A surface that mixes apolar patches with charged and amide side chains poses a chemical problem: a binder must shield the patches from water while giving partners to the polar groups it covers. Here that surface belongs to a PilZ domain-containing protein from Litorivivens, and the binder is a nanobody.

Target sequence: MVDSPDGAQRRRHFRLPYPTSDQPVLEAGDVQHRVIEIAEGGIRVILKPSTQLQLDEEISGVIQFRGEHAENVSGHVLRIDIQHVVVQLDKGISQQRVMQEQAYLRKKYPNFLRNPRT

Starting nanobody: QVQLQESGGGLVQAGGSLRLSCAASAATISDYNMGWYRQAPGKERAAAAAAYLDGSTYAADSVKGRFTISRDNAKNTVYLQMNSLKPEDTAVYYCAAASPDSPDVDYWGQGTQVTVSS

Predicted complex (target, then binder):
Amino acid sequence: MVDSPDGAQRRRHFRLPYPTSDQPVLEAGDVQHRVIEIAEGGIRVILKPSTQLQLDEEISGVIQFRGEHAENVSGHVLRIDIQHVVVQLDKGISQQRVMQEQAYLRKKYPNFLRNPRT
Amino acid sequence: QVQLQESGGGLVQAGGSLRLSCAASAATISDYNMGWYRQAPGKERAAAAAAYLDGSTYAADSVKGRFTISRDNAKNTVYLQMNSLKPEDTAVYYCAAASPDSPDVDYWGQGTQVTVSS
Repeated sequence: MVDSPDGAQRRRHFRLPYPTSDQPVLEAGDVQHRVIEIAEGGIRVILKPSTQLQLDEEISGVIQFRGEHAENVSGHVLRIDIQHVVVQLDKGISQQRVMQEQAYLRKKYPNFLRNPRT
Repeated sequence: QVQLQESGGGLVQAGGSLRLSCAASAATISDYNMGWYRQAPGKERAAAAAAYLDGSTYAADSVKGRFTISRDNAKNTVYLQMNSLKPEDTAVYYCAAASPDSPDVDYWGQGTQVTVSS
């Protein structure tokens, strides 16, 4: 009987931030959100001043990555900060896509990526 | 750098009102999106209300209709009018300032305690 991974490992999901100059876009209906951070289980998006997103609101759409790579995502608003919204994903970004984005950003912005906690 | 100083917290009975003030120094609030976060014991800090540079505002569903954020640029001060207070509004309230292009809050106040007794 194999037990599931413990919650501590889930709290340490790798998160990949983007520099302002190279942020992908989440297309959700008629609204486009700049994506400032991705992980398999979540994203952070810039909160547009005119958008009235609320906790637990469902959000779904397509994230457009470089090179015409796109991924369908869906989830709900987990947290709202003044400048951004954290979305917990039910249908998320593949691990392979996150790693490919990391390799791209590491090469293009060698001084940008640091310990994600800092 | 920018310093934010909250005042107006205290003990109030359920159904009562309080007005929090956040005075800023070393920079003008007219350059920042301003907001109020709150943190209840054992919970994560969460945005309660925000006033954006374009004049729009945000209020979390849990406080919408009860809390009103406003600015007074001449006094370099942001206010949070809290009406119809409930025990679940008990928290430390933090003023926050964020540059419009920043993904995070740039400056935090020290916090002011609001306690709503039943």

Every structure and outcome reflects a computed view of the interface, not a laboratory measurement. Each candidate is built on and compared with the baseline, the best design so far. Numbering is sequential along each chain, without antibody conventions, and residues belong to the nanobody unless marked as the target's.

## Positions 57 and 58

Does proline in place of Thr57, with aspartate in place of Tyr58, make a stronger binder? No, predicted binding is weaker. These CDR2 substitutions stiffen the backbone and trade a ring for a charge. Neither the starting design nor this candidate is placed reliably on the target, so contacts cannot explain the result.

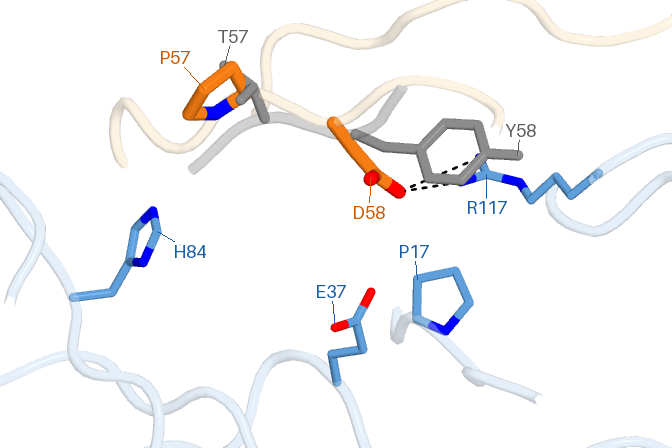
Pro57 and Asp58 (orange), the old side chains (gray) laid onto the new pose, and target Pro17, Glu37, His84 and Arg117 (blue). Only one of the repeated predictions is pictured each time, with dashes for its possible hydrogen bonds; the text goes by what most predictions agree on, which may be fewer bonds.

## Positions 58 and 104

Suppose glutamine stands in place of Tyr58 and histidine in place of Asp104: is the binder poorer? Yes, it is predicted to be. CDR2 loses an aromatic ring and CDR3 a negative charge, but the binding geometry remains too uncertain to interpret.

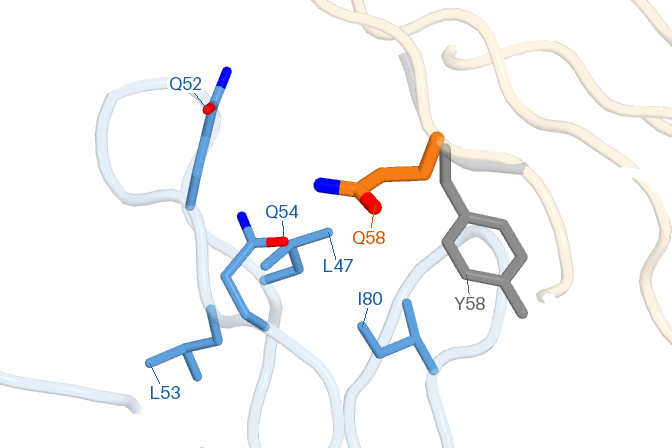
Glutamine in place of Tyr58, old binder overlaid on the new pose, with target Leu47, Gln52, Leu53, Gln54 and Ile80.

## Positions 54 and 102

True or false: serine in place of Asp54, with proline in place of Ser102, favors binding? False; the pair is expected to disfavor it. CDR2 sheds a charge and CDR3 is constrained, again without a trustworthy interface.

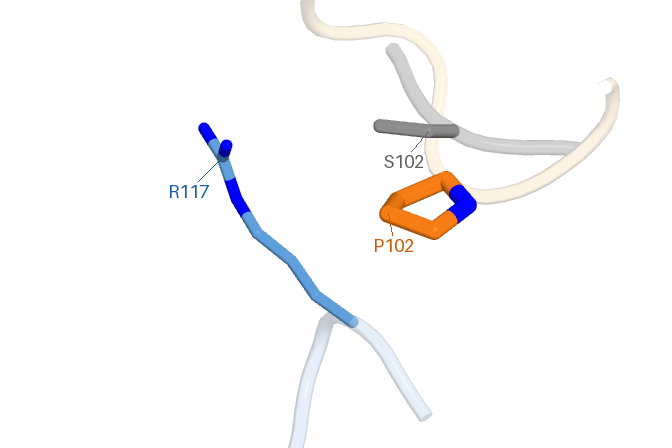
Proline in place of Ser102, old binder overlaid on the new pose, with target Arg117.

## Positions 35 and 58

What is expected from arginine in place of Gly35 and phenylalanine in place of Tyr58? Predicted binding is impaired. CDR1 gains a long, charged side chain and position 58 loses its hydroxyl. With placement unresolved, the cause stays open.

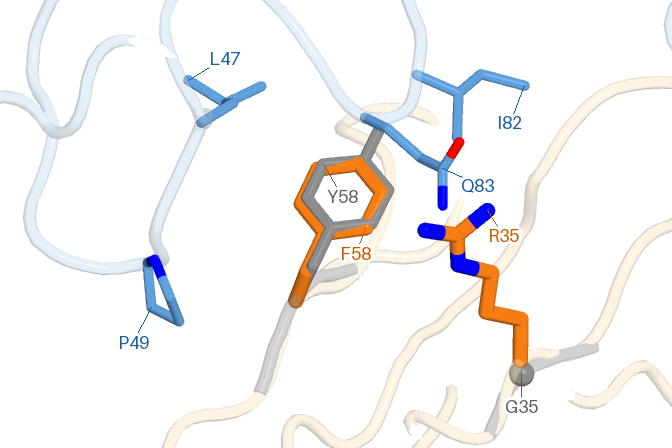
The new Arg35 and Phe58, old binder overlaid on the new pose, with target Leu47, Pro49, Ile82 and Gln83.

## Position 59

Does glycine in place of Ala59 deserve priority? Not particularly; computed binding is about unchanged. Removing this CDR2 methyl group does not settle the geometry, and the starting design remains the baseline.

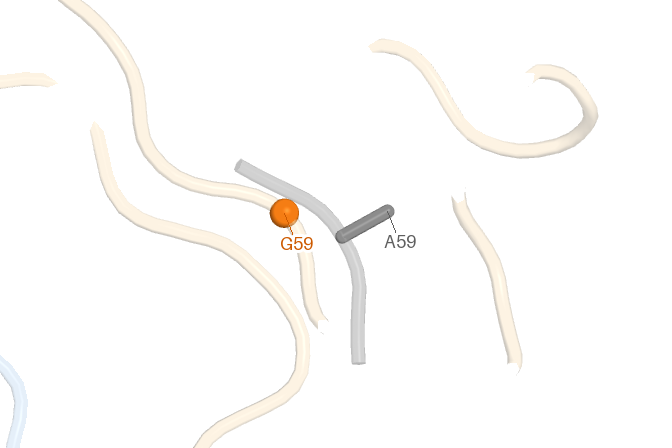
Glycine in place of Ala59, with no target residue near enough to draw.

## Positions 58 and 103

Is there any benefit from tryptophan in place of Tyr58 and threonine in place of Pro103? Yes, a predicted benefit, and both enter the baseline.

A well-defined interface now appears. Trp58 rests against target Leu47, Gln52 and Ile80 and hydrogen-bonds to the backbone of target Leu53. In CDR3, the Thr103 backbone bonds to target His84. Tryptophan plausibly suits this patch by combining a broad apolar face with a hydrogen-bond donor, while replacing proline frees the backbone. Either substitution could be responsible.

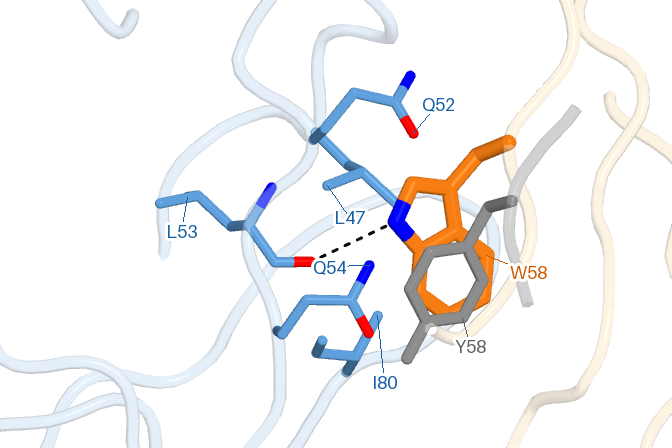
Tryptophan in place of Tyr58, with target Leu47, Gln52, Leu53, Gln54 and Ile80.

## Positions 99 and 104

Does leucine in place of Ser99, with glutamate in place of Asp104, make a stronger binder? Yes, stronger as modelled, and both are kept.

Position 99 still grazes target Gln83, and position 104 keeps its backbone bond to it. The gain may arise elsewhere: Asn33 bonds to the backbone of target Ile82, Tyr37 settles against target Asp81, and the backbone bond to target His84 passes from Thr103 to Ser102.

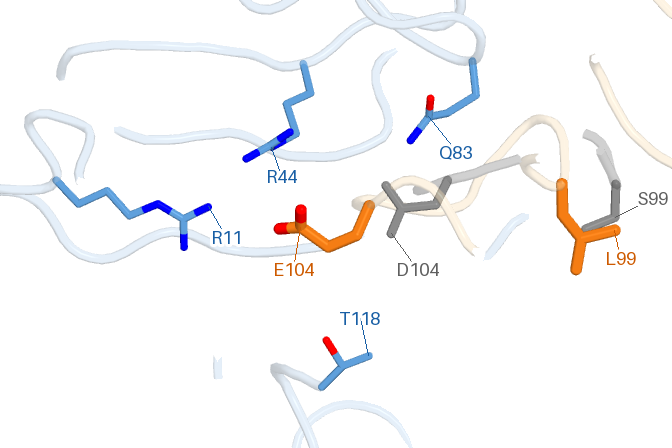
The new Leu99 and Glu104, with target Arg11, Arg44, Gln83 and Thr118.

## Positions 28 and 52

With serine in place of Thr28 and threonine in place of Tyr52, is the binder poorer? No, it is predicted to be better, and becomes the baseline.

Position 28 in CDR1 makes no lasting contact either way. In CDR2, Thr52 gives up tyrosine's contact with target Leu47 but keeps target Pro49, which Trp58 now also reaches. The smaller residue may let tryptophan fit more closely, although Asn33 loses its bond to target Ile82.

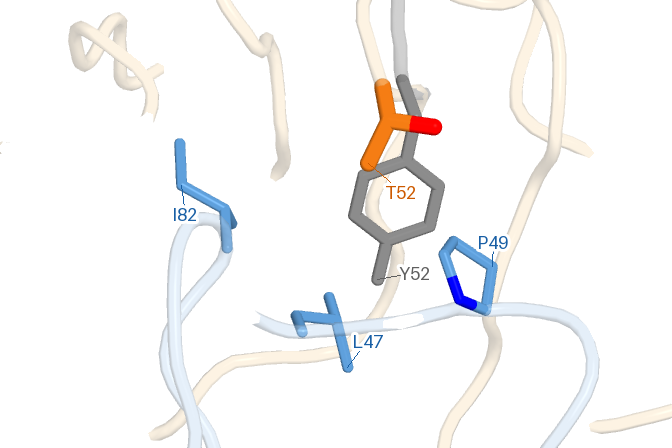
Threonine in place of Tyr52, with target Leu47, Pro49 and Ile82.

## Positions 98 and 106

True or false: methionine in place of Ala98, with histidine in place of Asp106, favors binding? False; predicted binding falls sharply.

Met98 lies against target Ile82 and Gln83, as alanine does, and position 106 still lacks a steady partner. Target Gln83 exchanges its bond to the Glu104 backbone for bonds to Asn33 and the Leu99 backbone. Extra bulk may be displacing CDR3.

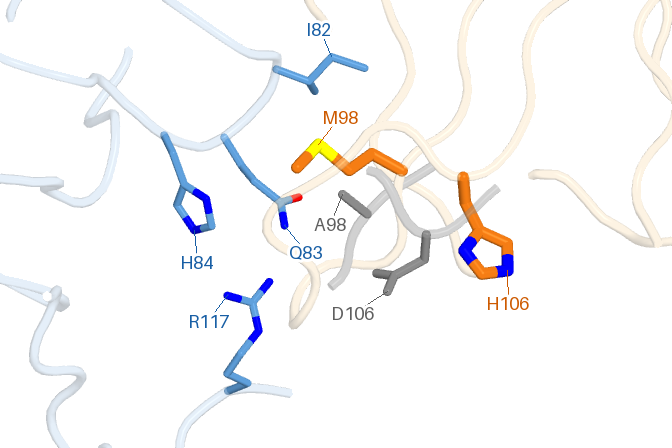
The new Met98 and His106, with target Ile82, Gln83, His84 and Arg117.

## Positions 99 and 101

What should we expect from isoleucine in place of Leu99 and glycine in place of Asp101? Modelled binding is weaker than the baseline's.

Glycine loses aspartate's hydrogen bond to target Thr20 and only brushes target Gln83 and His84. Asn33 and the Ile99 backbone now bond to target Gln83, while Glu104 lets go. A looser loop without its acidic contact could explain the decline.

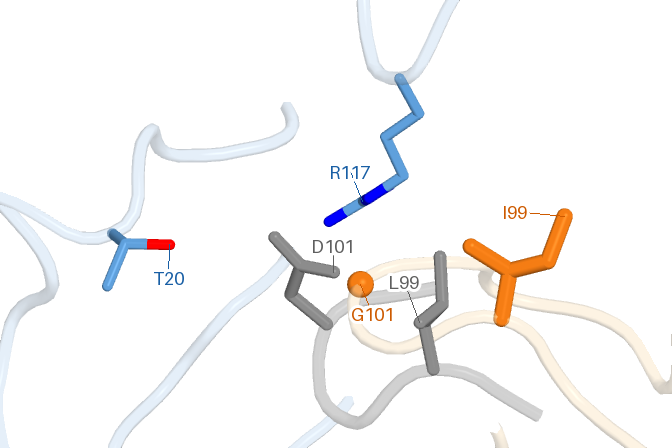
The new Ile99 and Gly101, with target Thr20 and Arg117.

## Positions 56 and 101

Should asparagine in place of Ser56, with arginine in place of Asp101, get priority? No; predicted binding falls.

Position 56 stays against target Pro49. Arg101 touches target Thr20 without aspartate's hydrogen bond, and Glu104 again yields target Gln83 to Asn33 and Leu99. Thr103 gains contact with target His84. The charge reversal may be unwelcome, though it is not tested alone.

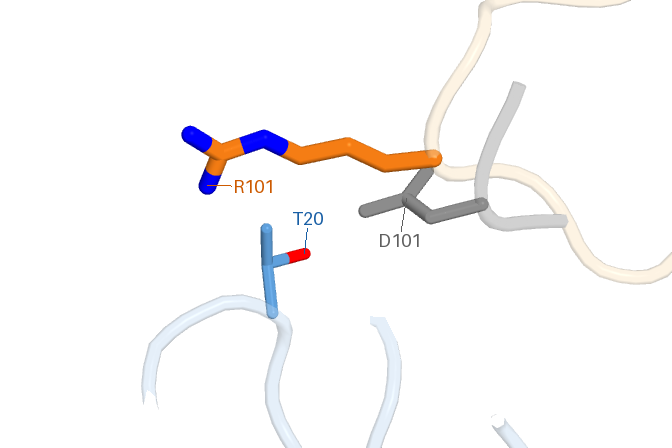
Arginine in place of Asp101, with target Thr20.

## Positions 57 and 97

Does any benefit come from valine in place of Thr57 and tyrosine in place of Ala97? None; the pair is a predicted liability.

Both positions remain marginal, 57 near target Pro49 and now Gln52, and 97 near target Ile82. Elsewhere, Tyr37 swaps its bond to target Asp81 for the backbone of target Ile80, and Thr52 and Trp58 leave target Pro49. This suggests a shifted fit.

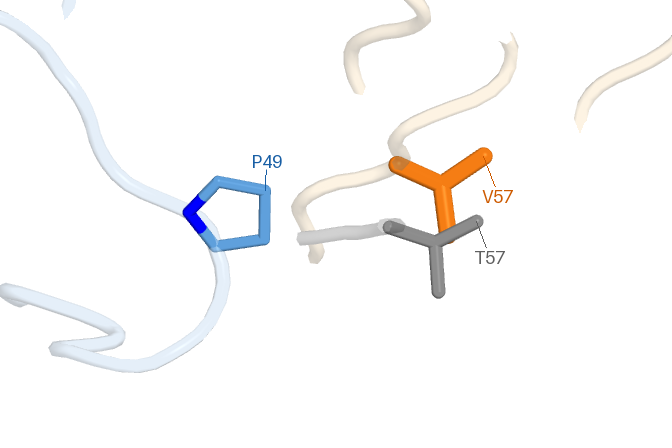
Valine in place of Thr57, with target Pro49.

## Positions 50 and 103

Is a candidate with proline in place of Ala50 and valine in place of Thr103 stronger? No, it is predicted to be far weaker.

Position 50 loses its packing against target Ile82. Position 103 keeps its backbone bond to target His84 but not to target Arg44. Thr52 leaves target Pro49, and Trp58 and Ala59 lose bonds to target Leu53 and Gln54, respectively. Proline may distort CDR2, though valine could contribute.

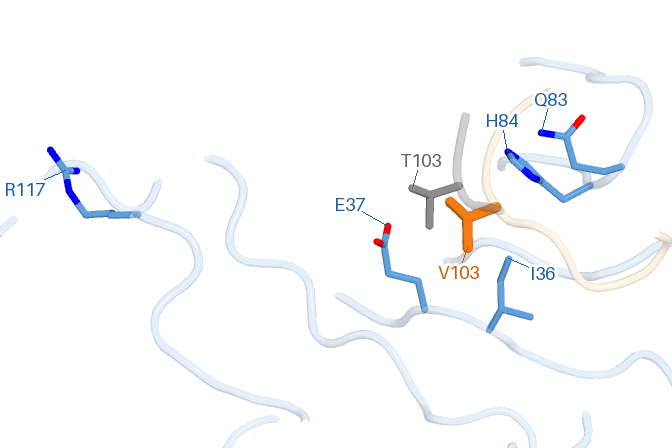
Valine in place of Thr103, with target Ile36, Glu37, Gln83, His84 and Arg117.

## Threonine at position 106

Suppose threonine stands in place of Asp106: is the binder poorer? No, it is predicted to be about as good, and the baseline stays. Neither residue engages the target steadily, so this CDR3 charge appears dispensable.

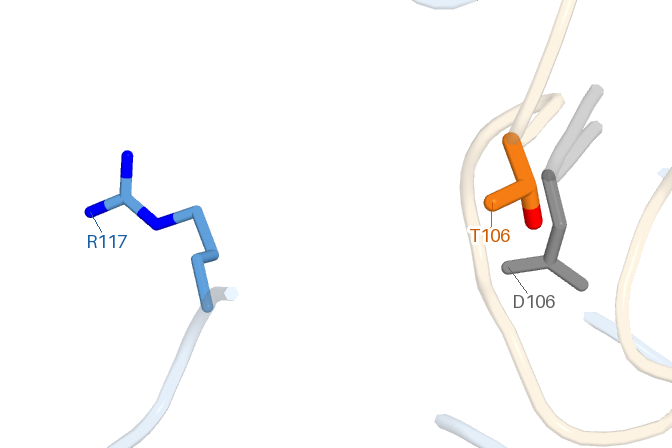
Threonine in place of Asp106, with target Arg117.

## Positions 35 and 97

True or false: aspartate in place of Gly35, with methionine in place of Ala97, favors binding? False; the prediction is far worse. The small original residues both skim target Ile82, whereas this candidate cannot be placed reliably. Added charge and bulk may fit poorly beside that apolar side chain.

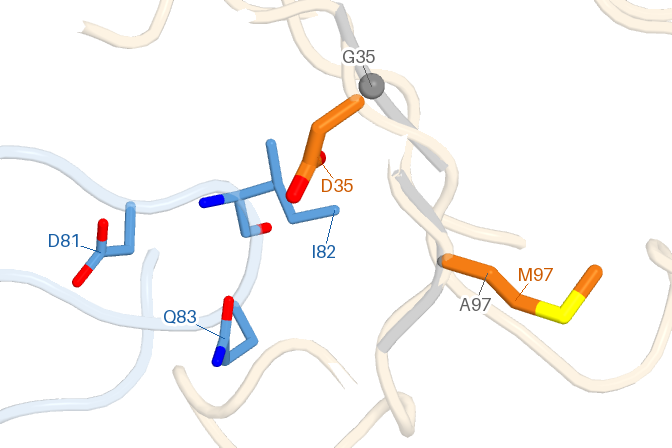
The new Asp35 and Met97, laid onto the earlier pose, with target Asp81, Ile82 and Gln83.

## Position 56

What is the expected outcome of leucine in place of Ser56? Computed binding is greatly impaired.

Leucine still meets target Pro49, but Thr52 no longer does, and Tyr37 loses its bond to target Asp81. Together with the asparagine candidate, this suggests that larger side chains fit poorly here, even apolar ones.

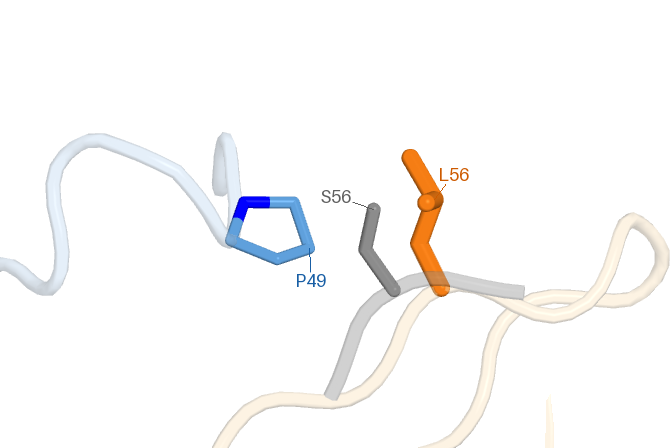
Leucine in place of Ser56, with target Pro49.

## Proline at position 106

Should proline in place of Asp106 get priority? Yes; predicted binding rises greatly, and the substitution is kept.

Unlike aspartate, proline just reaches target Gln83. Asn33 regains its bond to the backbone of target Ile82, the Pro100 backbone bonds to target His84, and Thr103 meets target Ile36, while Ser102 loses a backbone bond to target Gln83. Since threonine removes the same charge without benefit, proline probably helps by shaping CDR3.

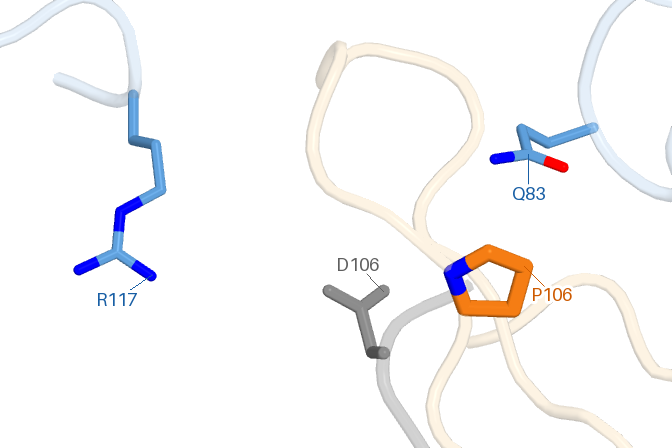
Proline in place of Asp106, with target Gln83 and Arg117.

## What this target wants

The Pro106 candidate is best overall, with a confidently modelled interface and far better predicted binding than the start. It also carries Ser28, Thr52, Trp58, Leu99, Thr103 and Glu104.

Final sequence: QVQLQESGGGLVQAGGSLRLSCAASAASISDYNMGWYRQAPGKERAAAAAATLDGSTWAADSVKGRFTISRDNAKNTVYLQMNSLKPEDTAVYYCAAALPDSTEVPYWGQGTQVTVSS

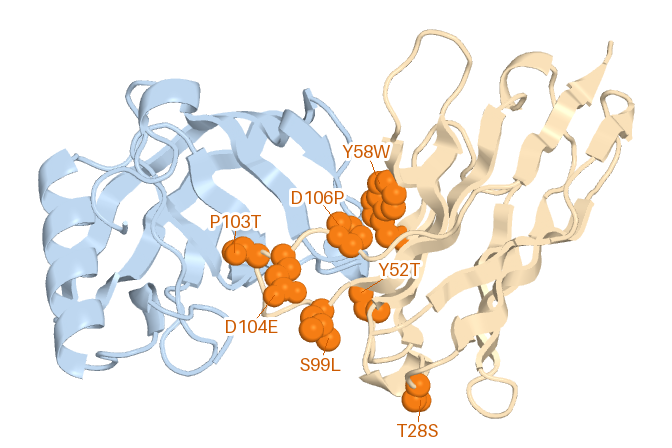
The final complex, target pale blue and binder pale orange, with side chains that differ from the start as orange spheres.

The predictions favor a broad aromatic residue with compact neighbors in CDR2. Trp58 covers target Leu47, Pro49, Gln52 and Ile80, while Thr52 and Ser56 sit against target Pro49. Ala50, Ala98 and framework Tyr37 surround target Ile82, with the tyrosine also bonding to target Asp81.

In CDR3, they favor a loop with proline at 106 that offers backbone hydrogen bonds to target Gln83 and His84. An acid suits position 101, where aspartate touches target Thr20 and forms a salt bridge with target Arg34.

They most clearly disfavor leucine at 56. Paired substitutions also argue, less directly, against enlarging 35, 97 or 98, putting proline at 50, or removing the acid at 101.